Designing a minibinder against a putative flavin reductase

The target is a putative flavin reductase (NADPH)-like protein from Eleutherozoa, or possibly one domain of it. The binder is a helical miniprotein of 90 residues.

Target sequence: MKLVIIGANGATGLCLVQQAVDAGHDVTAVMRNTDNYPIQHENLKVVKGSVFSVDSLVEHFQGCDVVMSCLGTNVYRNVTIYSGTIPVIIEAMRKAKVSRFIVVTSWCTSDNPQDRGPFMMEWVCKVTFLRNVLADMAVMEKYIEESCSDINYSVVRPPILSNTPVTDQEIYTEVDRLHVPGAGYSKISRADVARFMMMCLTTDKYDKKMVAIRV

Starting binder sequence: PPHAAEIRRLAAIMAPHFGEIAPLLEEIDELDAELIEERERHPGASGEMEQQIEDIMDEIAQKIDALKDQVFDIAEKMEPIYEEIVRLAQ

The predicted pose of the binder on its target:
Amino acid sequence: MKLVIIGANGATGLCLVQQAVDAGHDVTAVMRNTDNYPIQHENLKVVKGSVFSVDSLVEHFQGCDVVMSCLGTNVYRNVTIYSGTIPVIIEAMRKAKVSRFIVVTSWCTSDNPQDRGPFMMEWVCKVTFLRNVLADMAVMEKYIEESCSDINYSVVRPPILSNTPVTDQEIYTEVDRLHVPGAGYSKISRADVARFMMMCLTTDKYDKKMVAIRV
Amino acid sequence: PPHAAEIRRLAAIMAPHFGEIAPLLEEIDELDAELIEERERHPGASGEMEQQIEDIMDEIAQKIDALKDQVFDIAEKMEPIYEEIVRLAQ
């Protein structure tokens, strides 16, 4: 397949790019600064683009089968990267006539008493340093749900991310849920999130769904 | 309510862990402010200066990640206690 990967220079994005080229896909990795990108592959094209500019993205989206986003942030204040980029990405997809979209958010992006996550997410992370990240992710999720009926999206919701290697563990899923119940607190490697995003390419099970995952 | 004494005992076991987490959260908040300050210098930089700013940002991000891991380790100890409190309160 021809894939465009946004956020390709982040930790999750690097895992996804590597897995995608190893699986034989043609990958266009979009980033602001292309210098010293650590992955080189004959099927990989590294290009400069801005997730804040429709025109810069449309050129790279033309003719691709899927747009995948691993955009993230290392800051916890004034987080707008999710809500601020989703209209730009979607408009570029519409102009390029690409309808398949796979994007990463998180467990517990909104409050639902019937779907409360583990203690760490609800009472430590969400009330402190992840508050603004999760709130901005929720704005993006609402935009997708309310304004993107023409887009075949899959929103992947992982728990706390780690940098451990990819595994062959079973990935448990809950469709249209904020977390996957059981086993208490959970972490998932960024490599296993990428592995799940790759699985989304070969099934329609998660088409137009928000899916919580864990290992 | 039933089990009130046991719930209070379990809450007392959790309380020192909040004391351990609080200074870590303060340090994360301070480093986050430093990271934002460096990020604001980035758009106007090029060449060697751009690389220096990126290196500083990476250093700060790594310190934040290490502190987050300490918070997560403490919260992991709290999780089963919280689950028992919830179970007893049902």

The site includes a target loop running from Asn74 through Val75 and Tyr76 to Arg77, and a hydrophobic patch around Phe119, Met120, Trp123 and Phe129. All structures and binding outcomes here are computational estimates, and none has been measured. Each variant edits the best binder so far, called the reference, and is compared with it.

What happens on changing arginine 39 to lysine, in the binder's first helix? Predicted affinity is about the same, so the starting design remains the reference. Both side chains are long and positive, and both only graze the target's Thr73 and Val75.

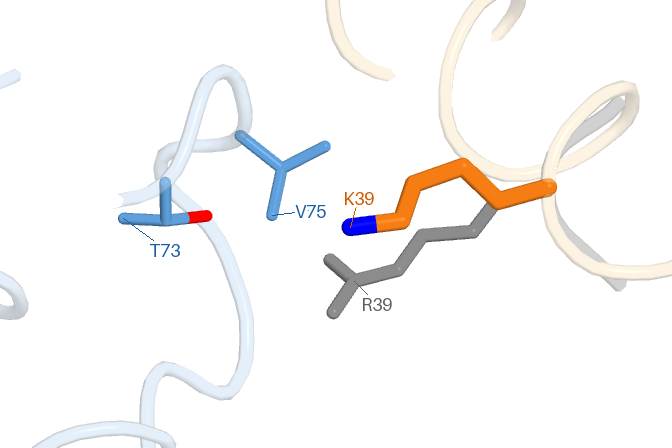
Arginine 39 to lysine beside target Thr73 and Val75, with the old side chain gray, the new one orange and target residues blue. Dashes in these pictures mark polar contacts in a single prediction; the text counts only contacts that most of the models share.

What about arginine 39 to serine together with phenylalanine 72 to methionine, in the second helix? The variant ranks lower and is set aside. Binder Phe72 rests against the target's Met120, Phe129, Ile160 and Lys187, and flexible methionine may be a poor substitute for its ring. The variant cannot be placed reliably on the target, however, and neither edit is isolated.

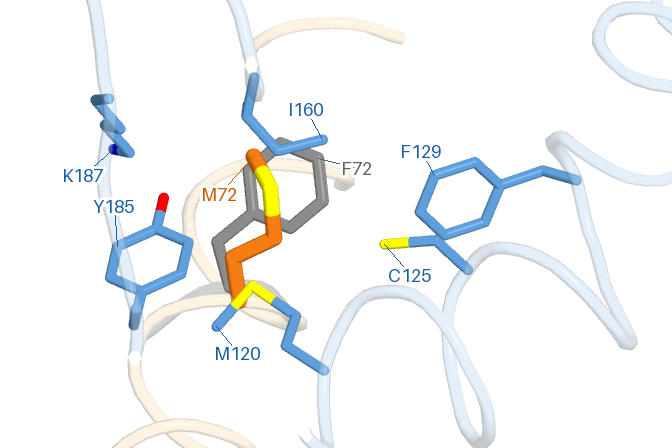
Phenylalanine 72 to methionine, with target Met120, Phe129, Ile160 and Lys187.

How does phenylalanine 72 to alanine fare alone? It is expected to be a weaker binder, and the reference stands. No dependable bound structure emerges, but a methyl group probably leaves empty much of the hydrophobic space that the ring fills.

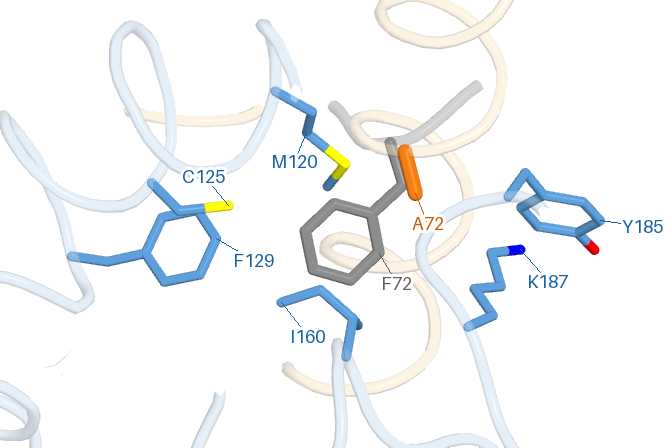
Phenylalanine 72 to alanine among target Met120, Phe129, Ile160 and Lys187.

Does glutamate 50 to asparagine, in the second helix, make a difference? Predicted affinity is essentially unchanged, and the edit is not kept. Either residue only brushes the target's Asn33. Elsewhere, binder Ile28 loses its packing against target Tyr76, and binder Asp32 its hydrogen bond to the backbone of target Arg77, at no evident cost.

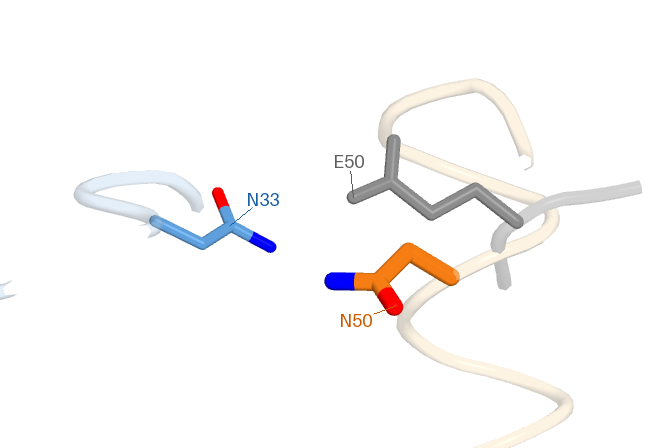
Glutamate 50 to asparagine near target Asn33.

What follows from methionine 14 to tyrosine with leucine 25 to glycine, both in the first helix? The result is a predicted loss, so neither is adopted. In the reference, Met14 lies against the target's Phe119, and Leu25 against its Thr128 and Phe129. Glycine removes a packing side chain and may loosen the helix, though the variant's placement is uncertain and the tyrosine could also be responsible.

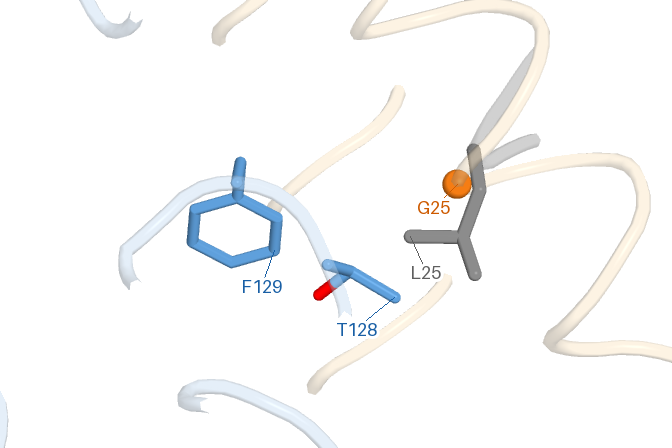
Leucine 25 to glycine beside target Thr128 and Phe129.

And phenylalanine 72 to tyrosine? Predicted affinity increases, and this variant becomes the reference. Tyr72 keeps the old ring's contacts and also reaches the target's Cys125, while binder Asp32 stops packing against target Val75. The added hydroxyl has no modelled hydrogen bond to the target, so a fuller fit is the likelier explanation.

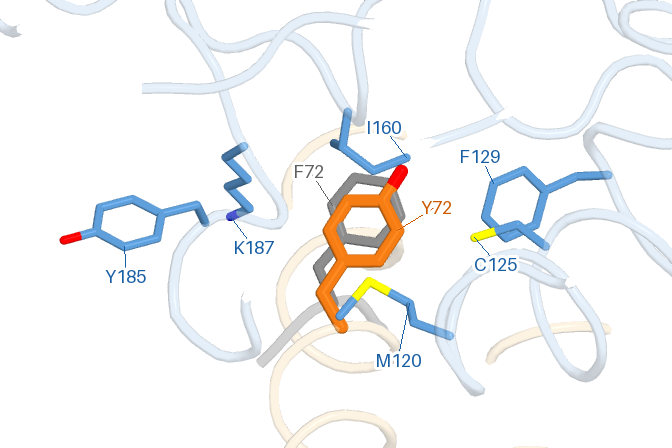
Phenylalanine 72 to tyrosine, with target Met120, Cys125, Phe129, Ile160 and Lys187.

How does the binder respond to leucine 25 to serine plus tyrosine 82 to isoleucine? Predicted affinity is lower, and both edits are dropped. In the reference's second helix, Tyr82 packs against the target's Phe119 and Trp123 and hydrogen bonds to the latter. Isoleucine's side chain cannot make that bond, and serine lacks leucine's hydrophobic bulk. Either could matter, but there is no trustworthy model of the new contacts.

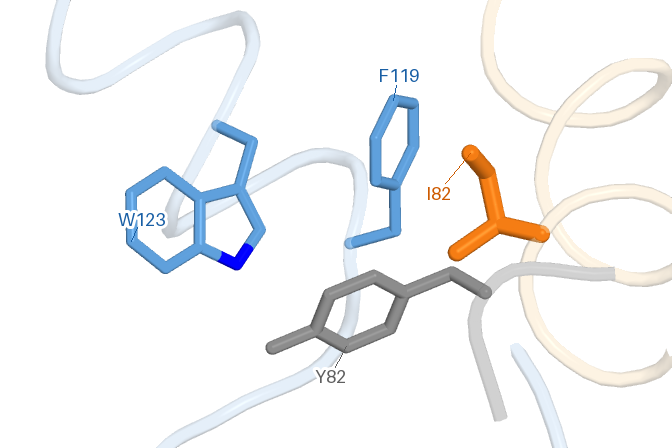
Tyrosine 82 to isoleucine beside target Phe119 and Trp123.

What if arginine 39 to lysine is paired with alanine 61 to isoleucine, in the second helix? The pair brings a predicted gain and is carried forward. Lys39 now settles against the target's Val75, and Ile61 reaches its Asn74, where alanine has no consistent contact. Since the lysine alone makes little difference in the starting design, the larger side chain at 61 plausibly contributes, although it is not tested alone.

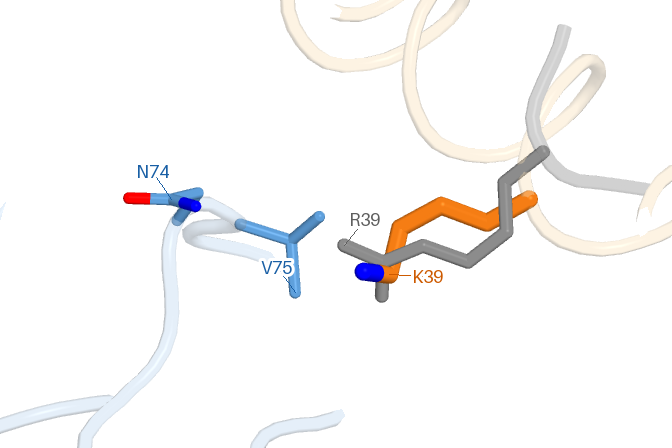
Arginine 39 to lysine near target Asn74 and Val75.

Does lysine 68 to arginine, also in the second helix, change anything? The variant ranks about level, so lysine stays. Both residues hydrogen bond to the target's Tyr76 and lie against its Phe129, suggesting that either long chain with a donor at its tip can serve.

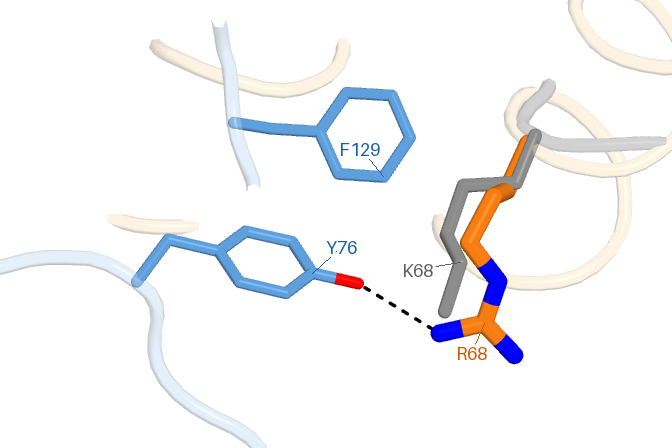
Lysine 68 to arginine, with target Tyr76 and Phe129.

What comes of combining methionine 14 to tryptophan, aspartate 32 to arginine and glutamate 79 to leucine? Predicted affinity decreases sharply, and the reference holds. Asp32, in the first helix, hydrogen bonds to the backbone of target Tyr76 and forms a salt bridge with target Arg77, which another arginine might repel. Glu79, in the second, hydrogen bonds to the backbone of target Phe119 and Met120, as a leucine side chain cannot. Tryptophan might also crowd Phe119. With no reliable bound arrangement, these possibilities remain unresolved.

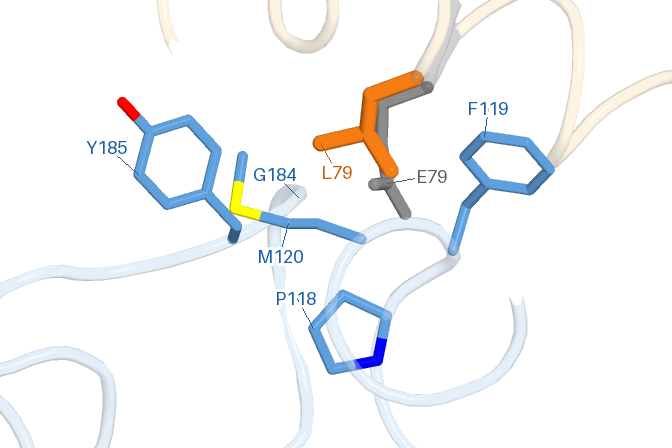
Glutamate 79 to leucine, laid onto the earlier design's pose, near target Pro118, Phe119 and Met120.

What does isoleucine 64 to threonine do in the second helix? This variant is expected to be a stronger binder and takes over as the reference. Threonine is smaller and more polar, yet both residues pack against the target's Tyr76, so the contacts do not explain the result.

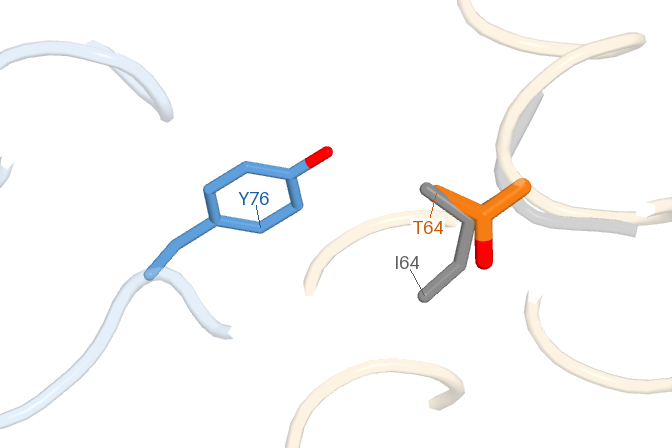
Isoleucine 64 to threonine beside target Tyr76.

How about aspartate 32 to glutamine, alanine 33 to threonine and proline 43 to lysine, all in the first helix? Predicted affinity is higher, and all three enter the reference. Gln32 gives up the salt bridge to target Arg77, but hydrogen bonds to the target backbone at Asn74 as well as Tyr76. Thr33 hydrogen bonds to Arg77, which alanine hardly reaches, and position 43 makes no stable contact either way. Binder Lys68 also gains packing against target Tyr76, while binder Leu35 loses it against target Val75. The new bonds to the loop may outweigh the lost charge pair, but no single edit can be credited.

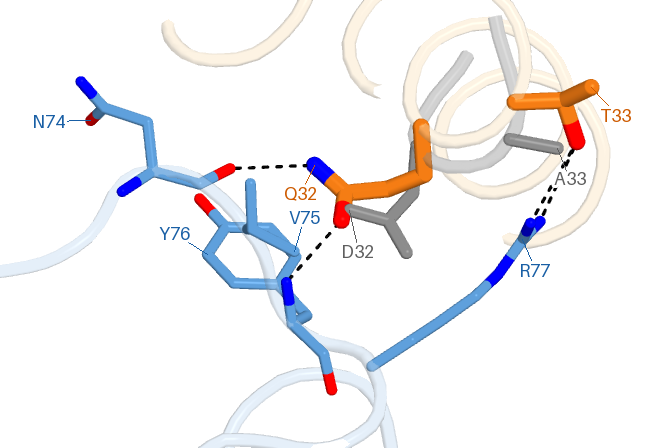
Aspartate 32 to glutamine and alanine 33 to threonine along target Asn74, Val75, Tyr76 and Arg77.

Where do aspartate 29 to tyrosine, glutamine 32 to valine and tyrosine 72 to tryptophan lead? They give a large predicted loss and are discarded. Tyrosine lacks the charge that pairs Asp29, in the first helix, with target Arg77. Valine cannot reproduce glutamine's side-chain hydrogen bonds, and tryptophan may be too bulky beside target Met120 and Phe129. These are only possible causes, because the way this variant sits on the target is unclear.

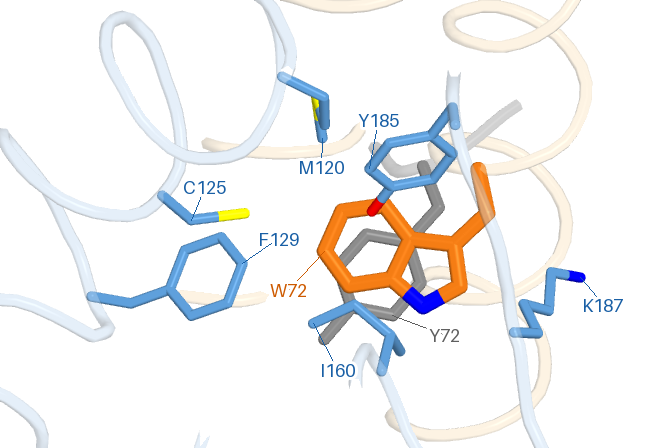
Tyrosine 72 to tryptophan among target Met120, Cys125, Phe129, Ile160 and Lys187.

What if glutamine 32 to aspartate and isoleucine 61 to alanine restore two starting residues? The variant ranks far lower, so Gln32 and Ile61 stay. Asp32 recovers the salt bridge to target Arg77, but the backbone hydrogen bond from position 32 and the packing from position 61, both to target Asn74, disappear. Elsewhere, binder Leu35 and Thr64 gain packing against target Val75 and Tyr76 respectively, and binder Lys68 loses its packing against Tyr76. Holding Asn74 therefore seems valuable, though the two edits cannot be separated.

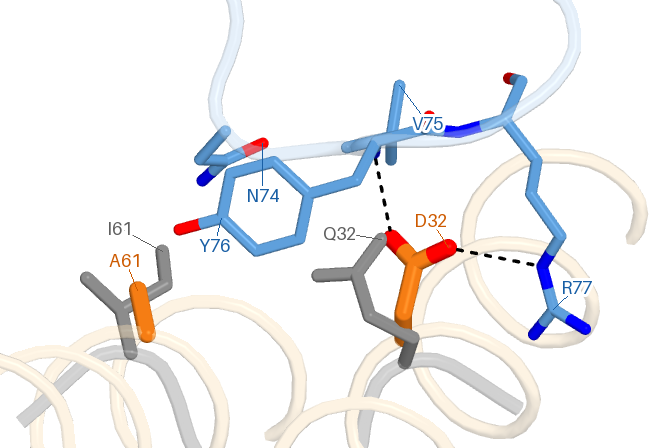
Glutamine 32 to aspartate and isoleucine 61 to alanine, with target Asn74, Val75, Tyr76 and Arg77.

What is the effect of isoleucine 28 to methionine, in the first helix, with valine 71 to isoleucine, in the second? Predicted affinity holds roughly steady, and the reference is unchanged. Met28 keeps contact with target Phe129 and adds Tyr76, while Ile71 packs against Phe129, which valine only skims. Binder Glu50 gains a hydrogen bond to target Asn33 but nears the target's similarly charged Asp35. Binder Leu25 loses target Phe129, and binder Glu79 loses both its packing against target Pro118 and its backbone bond to Met120. The gains and losses may simply cancel.

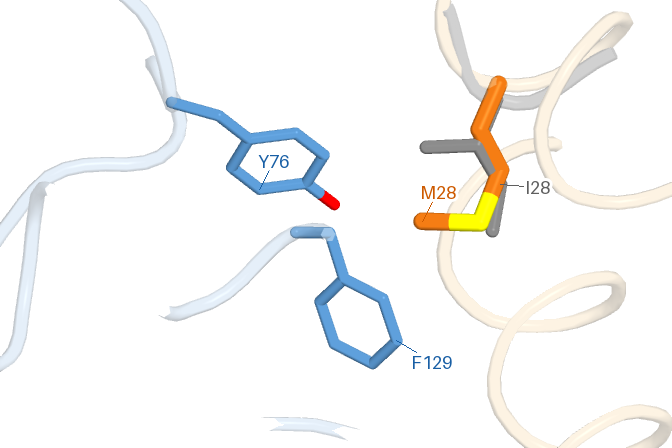
Isoleucine 28 to methionine beside target Tyr76 and Phe129.

The best design overall carries Gln32, Thr33, Lys39, Lys43, Ile61, Thr64 and Tyr72. Its interface is modelled with confidence, and its predicted affinity is far higher than that of the starting design.

Final binder sequence: PPHAAEIRRLAAIMAPHFGEIAPLLEEIDELQTELIEEKERHKGASGEMEQQIEDIMDEIIQKTDALKDQVYDIAEKMEPIYEEIVRLAQ

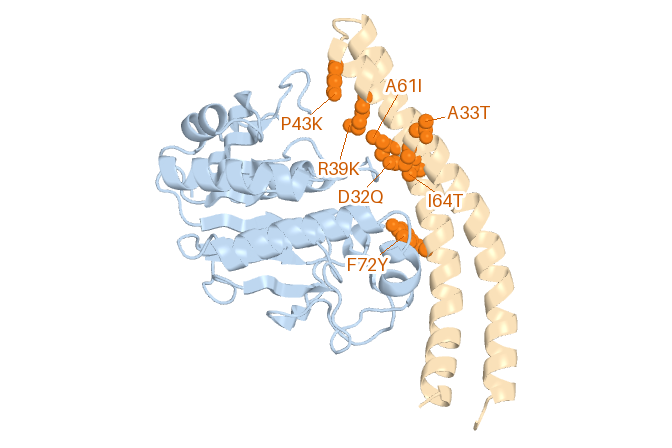
The final complex, with the target pale blue, the binder pale orange and the side chains that differ from the start as orange spheres.

At the target's hydrophobic patch, the predictions favor an aromatic ring of moderate size at binder position 72, with tyrosine ahead of phenylalanine and alanine behind. Around it, the best design keeps nonpolar packing from Met14, Phe18, Leu25 and Met78, along with Glu79 to hydrogen bond to the target backbone and Tyr82 to engage target Trp123.

Along the target loop, the predictions favor a combination of hydrogen bonds from Gln32 and Thr33 and packing from Ile61 and Lys39, with Asp29 retained opposite target Arg77. Threonine is preferred to isoleucine at binder position 64, and lysine or arginine serves at 68. They disfavor stripping the ring from 72 and, on the evidence of combined edits only, shrinking 25 or 61, enlarging 72 to tryptophan, putting arginine at 32, or replacing the hydrogen-bonding side chains at 32, 79 and 82 with aliphatic ones.